Biochemist: The target is a PadR family transcriptional regulator from Micromonosporaceae: MVLDDVLLALLGGRDSSAWELRQRHDEIFGSARRMDIVRVMAAVTRLERSGFLRVDAAVPARMASGNRRTCSLTAAGRQRQRAWLCDLTPEVSIEDVYVRGMLAVEAADEATFDTFVRNGLAVTRARMLALGDDAAGAAAVTRAKAAFERETVRALAMWLHQLPDHRYPRSAAG

The starting design is an 81-residue minibinder: NDYEKEFREFLKSFRKYLKKFRKLKKKIKREGATEETRRELRELKDTLRLFWKHFQLFPKSDDEEYLEALREFKEAQREID

Co-folded model of the target and the binder:
Amino acid sequence: MVLDDVLLALLGGRDSSAWELRQRHDEIFGSARRMDIVRVMAAVTRLERSGFLRVDAAVPARMASGNRRTCSLTAAGRQRQRAWLCDLTPEVSIEDVYVRGMLAVEAADEATFDTFVRNGLAVTRARMLALGDDAAGAAAVTRAKAAFERETVRALAMWLHQLPDHRYPRSAAG
Amino acid sequence: NDYEKEFREFLKSFRKYLKKFRKLKKKIKREGATEETRRELRELKDTLRLFWKHFQLFPKSDDEEYLEALREFKEAQREID
Repeated sequence: MVLDDVLLALLGGRDSSAWELRQRHDEIFGSARRMDIVRVMAAVTRLERSGFLRVDAAVPARMASGNRRTCSLTAAGRQRQRAWLCDLTPEVSIEDVYVRGMLAVEAADEATFDTFVRNGLAVTRARMLALGDDAAGAAAVTRAKAAFERETVRALAMWLHQLPDHRYPRSAAG
Repeated sequence: NDYEKEFREFLKSFRKYLKKFRKLKKKIKREGATEETRRELRELKDTLRLFWKHFQLFPKSDDEEYLEALREFKEAQREID
């Protein structure tokens, strides 16, 4: 489930309650359609049962700081988070790369972020090669579709090249 | 501060779903059930059970807002069962 991996990705950056996860999701992907808290709570429950996150259960009689319960990744959750962000094949959609890229900027450690960018650029190169030189014999719709895809892949590659500057505002030249 | 805001928004959402559940029960009682309304009722019951599970993650309190919420959750549990 994509929501489950999005939440694990966010937890990679910091521990969060279910409500914080919902808010962080909406801040990244837009507030016009808020994520339903019920979907987030269901995903948290599912991920906890599967061993990918832990909810710090309040000692009912005591709270040292009065803080609400937060979710944190288990070792298995961290492994799944890193793998999902970086598991990019040529079949992954442009939109999926964008979603993972936004999460990598927000919440991945530096090694995972660097691996994501490297793998993302490799996907764009593979897709450009697969689009190749279409023979003049292809149908007009097929040629137009390939042209649109080529421009889209080019834009994704440019965005991926720029992503480190967005993540680390002082450029590599600094 | 962030805890209190989170708890109040949590309760607001719970109360919204509880209201939907009660309206649907009333509609079913008056008009009879359909396949769609039976499915919707099951989904609302599961949602309310999920709210109860997550309510237990908030610290217990003698605060009137908390105690009122607890009474509402216990009432909802009886209505689900």

Where do they meet?

Structural biologist: The binder's first two helices cover a largely nonpolar target patch around Trp19, Val38 and Met41, bordered by Ser17, Asp36 and Arg69. All structures and binding effects here are predictions, not experimental findings.

Biochemist: True or false: changing the binder's aspartate 2 to serine, glutamate 9 to methionine and phenylalanine 58 to arginine costs binding.

Structural biologist: True, predicted binding falls sharply, and no reliable complex emerges. Loop residue 58 lay near target Arg69, so charge repulsion may contribute.

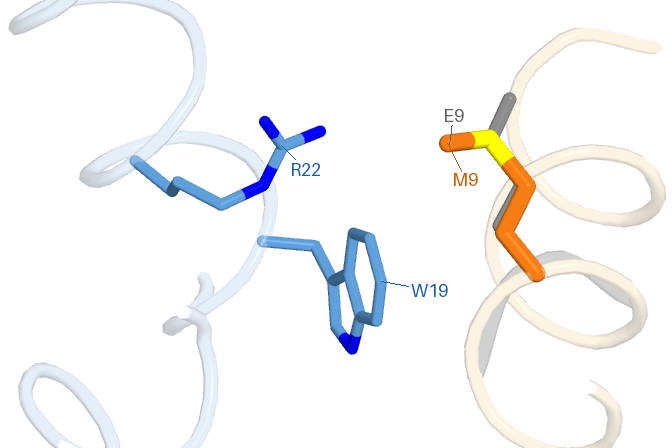
Glutamate 9 to methionine beside target Trp19 and Arg22, with the old side chain gray, the new orange and target residues blue. These views use one predicted model apiece and draw its polar contacts as dashes; the text goes by what most predictions agree on, which may be fewer bonds.

Biochemist: Is it favourable to change phenylalanine 10 to isoleucine, leucine 57 to glutamate and phenylalanine 58 to tryptophan?

Structural biologist: No, it is predicted to be unfavourable. Glu57 gains a salt bridge to target Arg69 but loses leucine's contact with Val55, and position 10 leaves target Met41. The lost packing may outweigh the new charge pair.

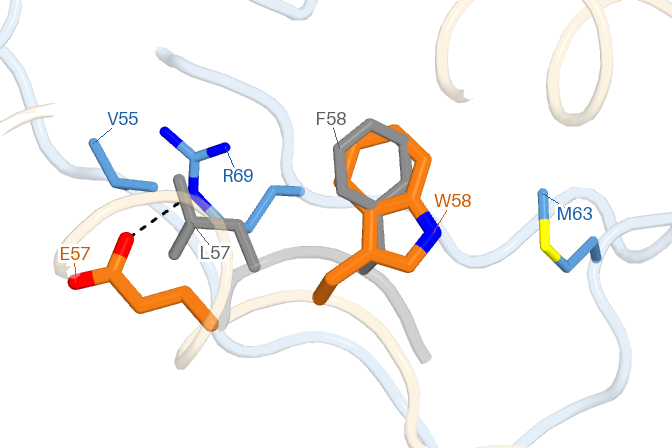
Leucine 57 to glutamate and phenylalanine 58 to tryptophan, near target Val55 and Arg69.

Biochemist: What do serine 13 to alanine, leucine 50 to glutamine and lysine 60 to glutamate do to affinity?

Structural biologist: They greatly reduce predicted affinity, leaving the binder's placement uncertain. Leu50, on helix 2, covered target Met41 and Ala42, which probably suit polar glutamine poorly.

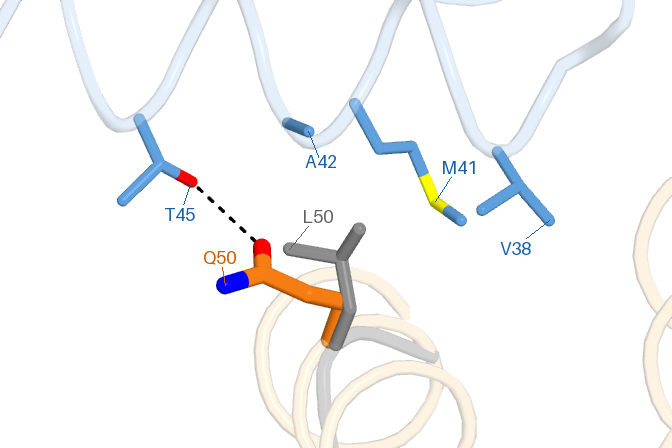
Leucine 50 to glutamine, near target Met41 and Ala42.

Biochemist: How would you classify the mutant with glutamate 9 to phenylalanine and phenylalanine 58 to tryptophan?

Structural biologist: Neutral for predicted affinity, so the parent sequence stays. Phe9 reaches beyond target Trp19 to Arg22 and Ile37, and Trp58 rests against target Arg69, yet the extra contacts bring no clear benefit.

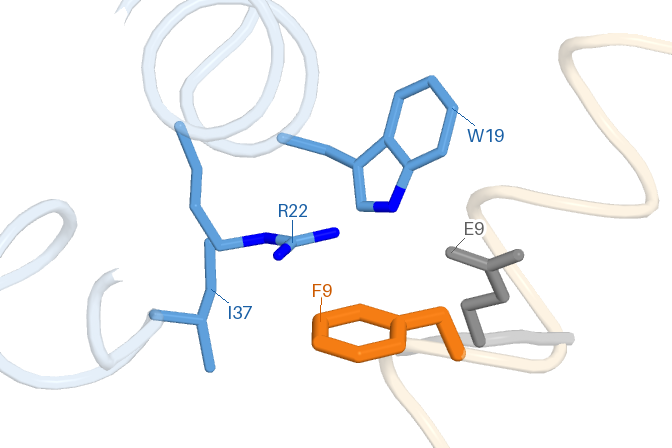
Glutamate 9 to phenylalanine, near target Trp19, Arg22 and Ile37.

Biochemist: Judge aspartate 2 to asparagine with histidine 54 to phenylalanine: does binding drop?

Structural biologist: No, computed binding climbs, and this becomes the parent sequence. On helix 2, Phe54 gives up histidine's hydrogen bonds to target Thr45 and the Met41 backbone, but nestles against Ala18 as well as Met41 and Val44. That pocket plausibly prefers a nonpolar ring. However, position 2 changes too, and Glu9 gains a salt bridge to target Arg22, so the credit is uncertain.

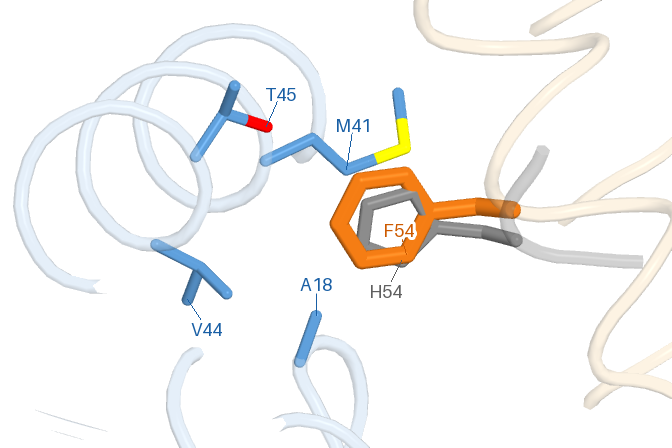
Histidine 54 to phenylalanine, near target Ala18, Met41 and Val44.

Biochemist: True or false: asparagine 1 to serine, glutamate 9 to glycine and serine 13 to alanine cost binding.

Structural biologist: False; predicted binding improves, and all three carry forward. On helix 1, Gly9 loses the salt bridge to target Arg22 and most contact with Trp19, while binder Tyr3 picks up target Arg68. These contacts don't readily explain the gain.

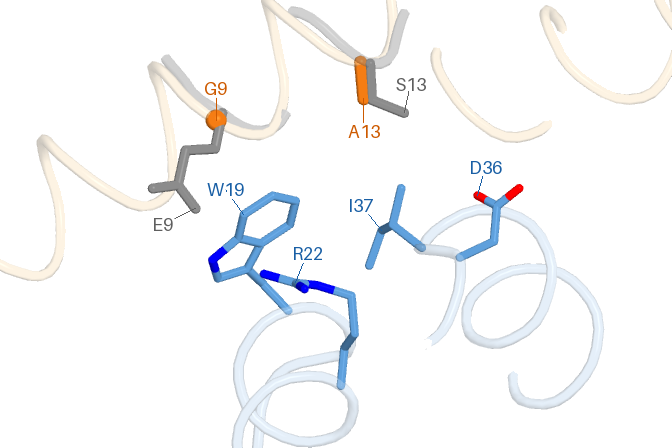
Glutamate 9 to glycine and serine 13 to alanine, near target Trp19, Arg22 and Ile37.

Biochemist: Is glutamate 6 to tryptophan with threonine 47 to valine favourable?

Structural biologist: No, it is predicted to be strongly unfavourable, with no dependable docking. Glu6, on helix 1, hydrogen-bonded to target Ser17 and lay against Trp19, an arrangement bulky tryptophan probably cannot reproduce.

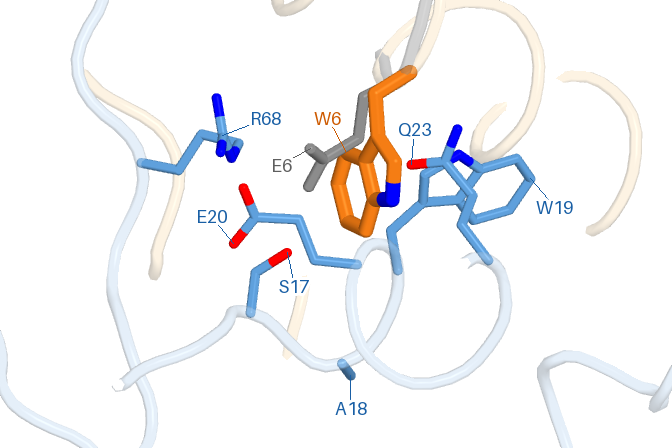
Glutamate 6 to tryptophan, overlaid on the parent complex near target Ser17 and Trp19.

Biochemist: What happens to affinity with phenylalanine 10 to isoleucine, threonine 47 to alanine and phenylalanine 73 to methionine?

Structural biologist: Modelled affinity rises, making this the parent sequence. Phe10 had come to only graze the target, whereas branched Ile10 fits against its Trp19 and Ile37. Ala47 keeps contact with target Val38, and Met73, on helix 3, makes no lasting contact. Ile10 also appeared in an earlier, weaker mutant, so context seems to matter.

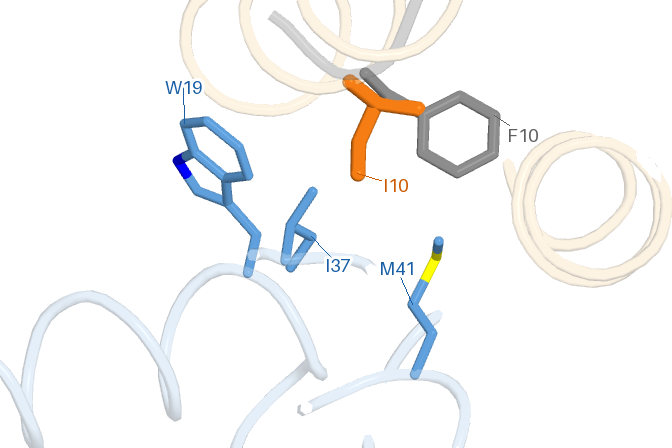
Phenylalanine 10 to isoleucine, near target Trp19, Ile37 and Met41.

Biochemist: Classify the mutant with alanine 47 to isoleucine, leucine 50 to serine and leucine 57 to serine.

Structural biologist: Strongly affinity-reducing in the prediction, with no trustworthy complex. The leucines covered target Met41, Ala42, Val55 and Arg69, and small polar serines would probably leave that surface bare.

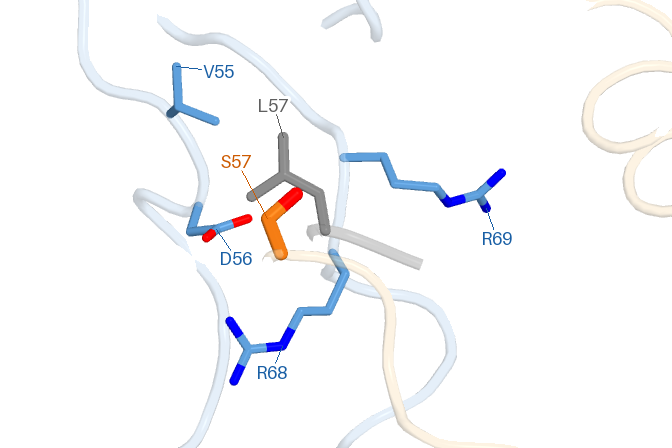
Leucine 57 to serine, overlaid on the parent complex near target Val55 and Arg69.

Biochemist: Does binding drop with leucine 50 to phenylalanine and phenylalanine 51 to arginine?

Structural biologist: Yes, predicted binding drops steeply, and the placement is unresolved. Phe51, on helix 2, sat against target Ile37, Val38 and Met41, where burying arginine's charge is likely costly.

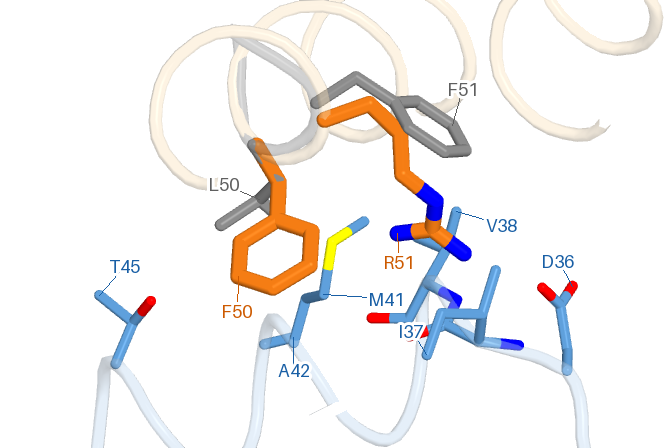
Leucine 50 to phenylalanine and phenylalanine 51 to arginine, overlaid on the parent complex near target Val38 and Met41.

Biochemist: True or false: isoleucine 10 to arginine, tyrosine 17 to lysine and leucine 50 to lysine cost binding.

Structural biologist: True, a large loss is predicted, without a credible complex. Three positive charges replace side chains that covered nonpolar surface, and Tyr17's hydrogen bond from helix 1 to target Asp36 is removed.

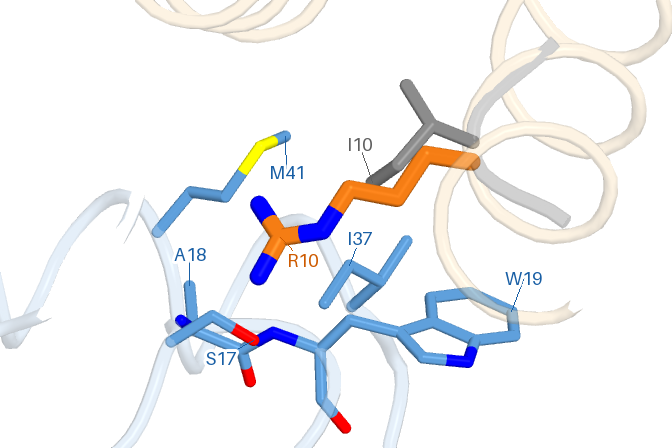
Isoleucine 10 to arginine, overlaid on the parent complex near target Trp19 and Ile37.

Biochemist: Are glutamate 6 to isoleucine and phenylalanine 51 to methionine favourable together?

Structural biologist: No, they are expected to be very unfavourable, and docking is uncertain. Isoleucine removes a like charge near target Glu20 but cannot keep the hydrogen bond to Ser17. Flexible methionine may also pack less well than the ring.

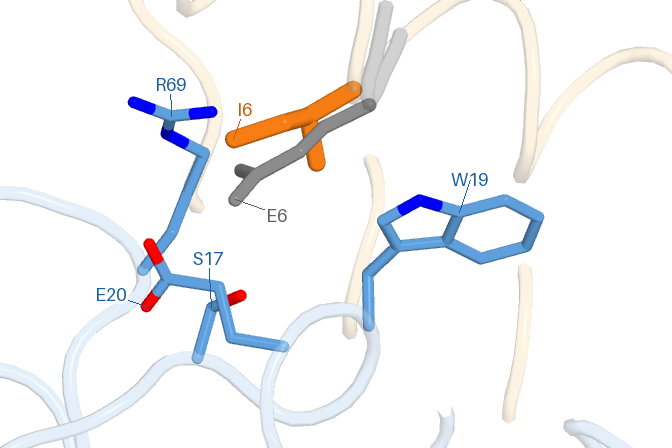
Glutamate 6 to isoleucine, overlaid on the parent complex near target Ser17 and Glu20.

Biochemist: What do tyrosine 3 to serine, lysine 53 to glutamate and leucine 57 to phenylalanine do to affinity?

Structural biologist: They reduce computed affinity. Reversing the charge at 53, on helix 2, removes a salt bridge to target Glu48. Position 3 also loses target Arg69, and position 57 loses target Val55, so any of these substitutions could contribute.

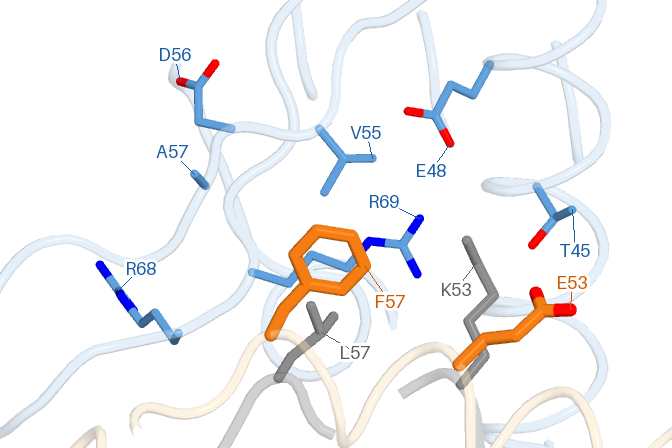
Leucine 57 to phenylalanine and lysine 53 to glutamate, near target Glu48, Val55 and Arg69.

Biochemist: Classify tyrosine 3 to leucine with phenylalanine 54 to valine.

Structural biologist: Severely affinity-reducing by prediction, with no well-defined binding mode. Valine is nonpolar but probably too short to span target Ala18, Met41 and Val44. The Tyr3 ring against target Arg69 is gone too.

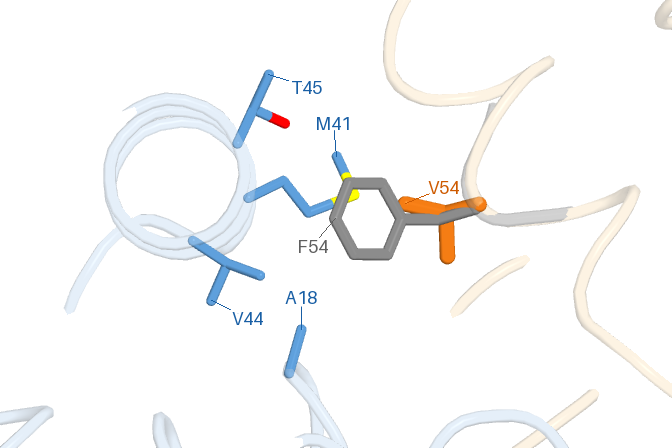
Phenylalanine 54 to valine, overlaid on the parent complex near target Ala18, Met41 and Val44.

Biochemist: Judge phenylalanine 51 to tyrosine with leucine 57 to alanine: does binding drop?

Structural biologist: Yes, modelled binding plunges, and no convincing complex forms. Tyrosine may push a hydroxyl into nonpolar surroundings, while alanine probably cannot reach target Val55.

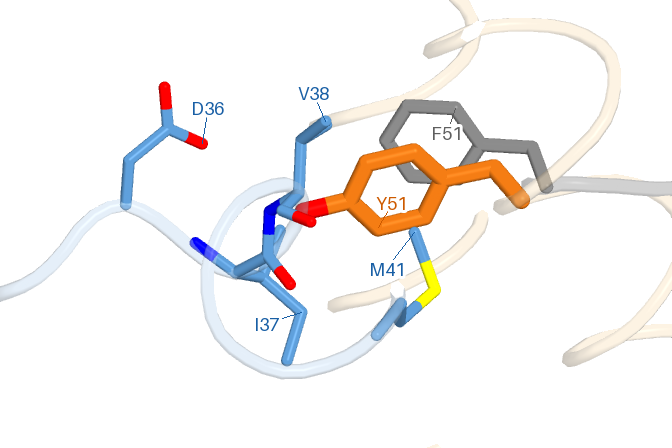
Phenylalanine 51 to tyrosine, overlaid on the parent complex near target Ile37, Val38 and Met41.

Biochemist: True or false: glutamate 6 to tryptophan, glycine 9 to phenylalanine and phenylalanine 58 to tryptophan cost binding.

Structural biologist: True, the predicted loss is large, with no reliable placement. Phe9 and Trp58 were tolerated together in the starting design, which points toward position 6 and its hydrogen bond to target Ser17, though the parent sequence now differs.

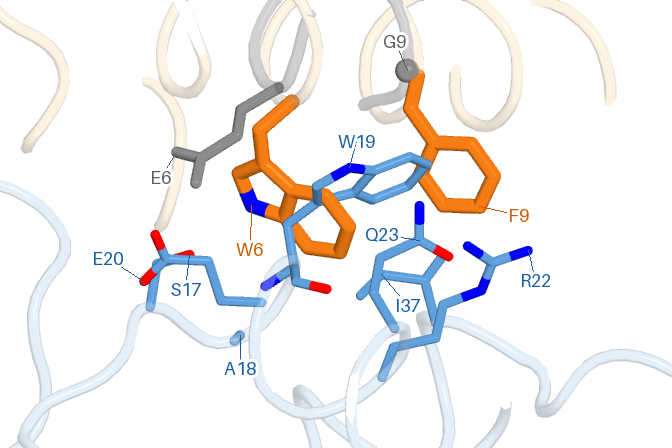
Glutamate 6 to tryptophan and glycine 9 to phenylalanine, overlaid on the parent complex near target Ser17 and Trp19.

Biochemist: Is it favourable to change glutamate 6 to valine, tyrosine 17 to valine and leucine 57 to glutamate?

Structural biologist: No, the prediction is highly unfavourable, and the complex unresolved. Valine side chains cannot hydrogen-bond to target Ser17 or Asp36, and glutamate would bring charge beside target Val55.

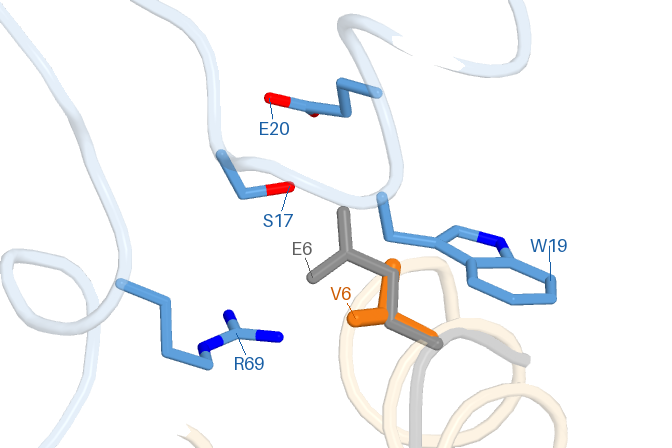
Glutamate 6 to valine, overlaid on the parent complex near target Ser17 and Trp19.

Biochemist: What do lysine 5 to methionine and leucine 57 to tryptophan do to affinity?

Structural biologist: They leave predicted affinity about the same, so neither is kept. Met5 only brushes target Trp19, as lysine did. Trp57 retains target Val55 and Arg69, adding Val44, Thr70 and a backbone hydrogen bond to Arg69. Keeping Val55 may distinguish it from glutamate and phenylalanine here.

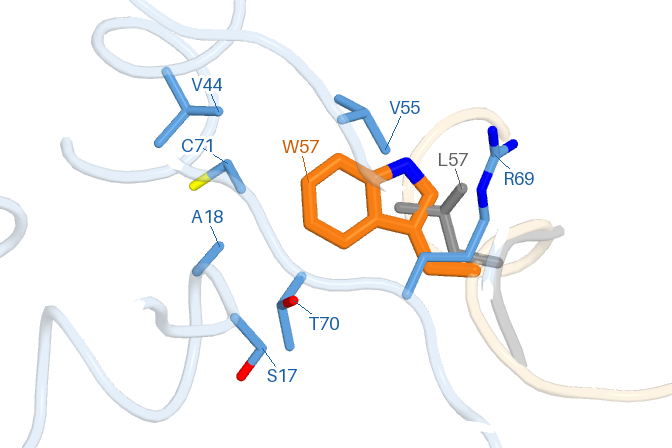
Leucine 57 to tryptophan, near target Val44, Val55, Arg69 and Thr70.

Biochemist: Which design is best overall?

Structural biologist: The current parent sequence, predicted to bind far better than the start through a confidently modelled interface: SNYEKEFRGILKAFRKYLKKFRKLKKKIKREGATEETRRELRELKDALRLFWKFFQLFPKSDDEEYLEALREMKEAQREID

It carries Ser1, Asn2, Gly9, Ile10, Ala13, Ala47, Phe54 and Met73.

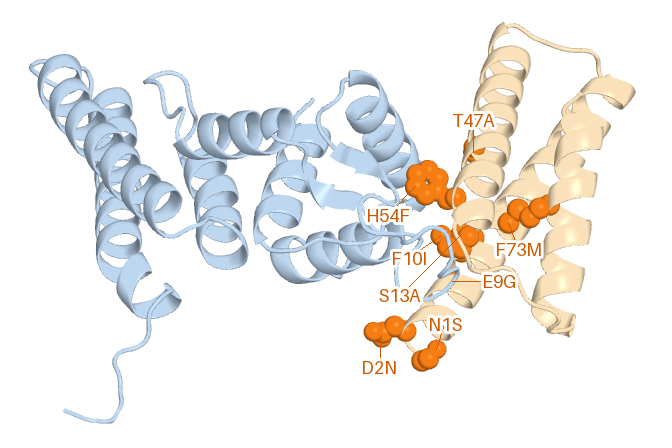
The final complex, with the target pale blue, the binder pale orange and side chains that differ from the start as orange spheres.

Biochemist: So what does this target want from a binder?

Structural biologist: Substitutions came in groups, so individual roles are inferred. The predictions favour a nonpolar centre, with binder Leu50, Phe51 and Phe54 around target Met41, and Ile10 against target Trp19 and Ile37. Position 57 suits a hydrophobic side chain that reaches target Val55, as leucine and tryptophan do.

At the rim, they favour polar partners: Glu6 for target Ser17, Tyr17 for target Asp36 and Lys53 for target Glu48. They disfavour charged or polar groups in the centre, small side chains at 50, 54 or 57, and hydrophobic replacements for Glu6.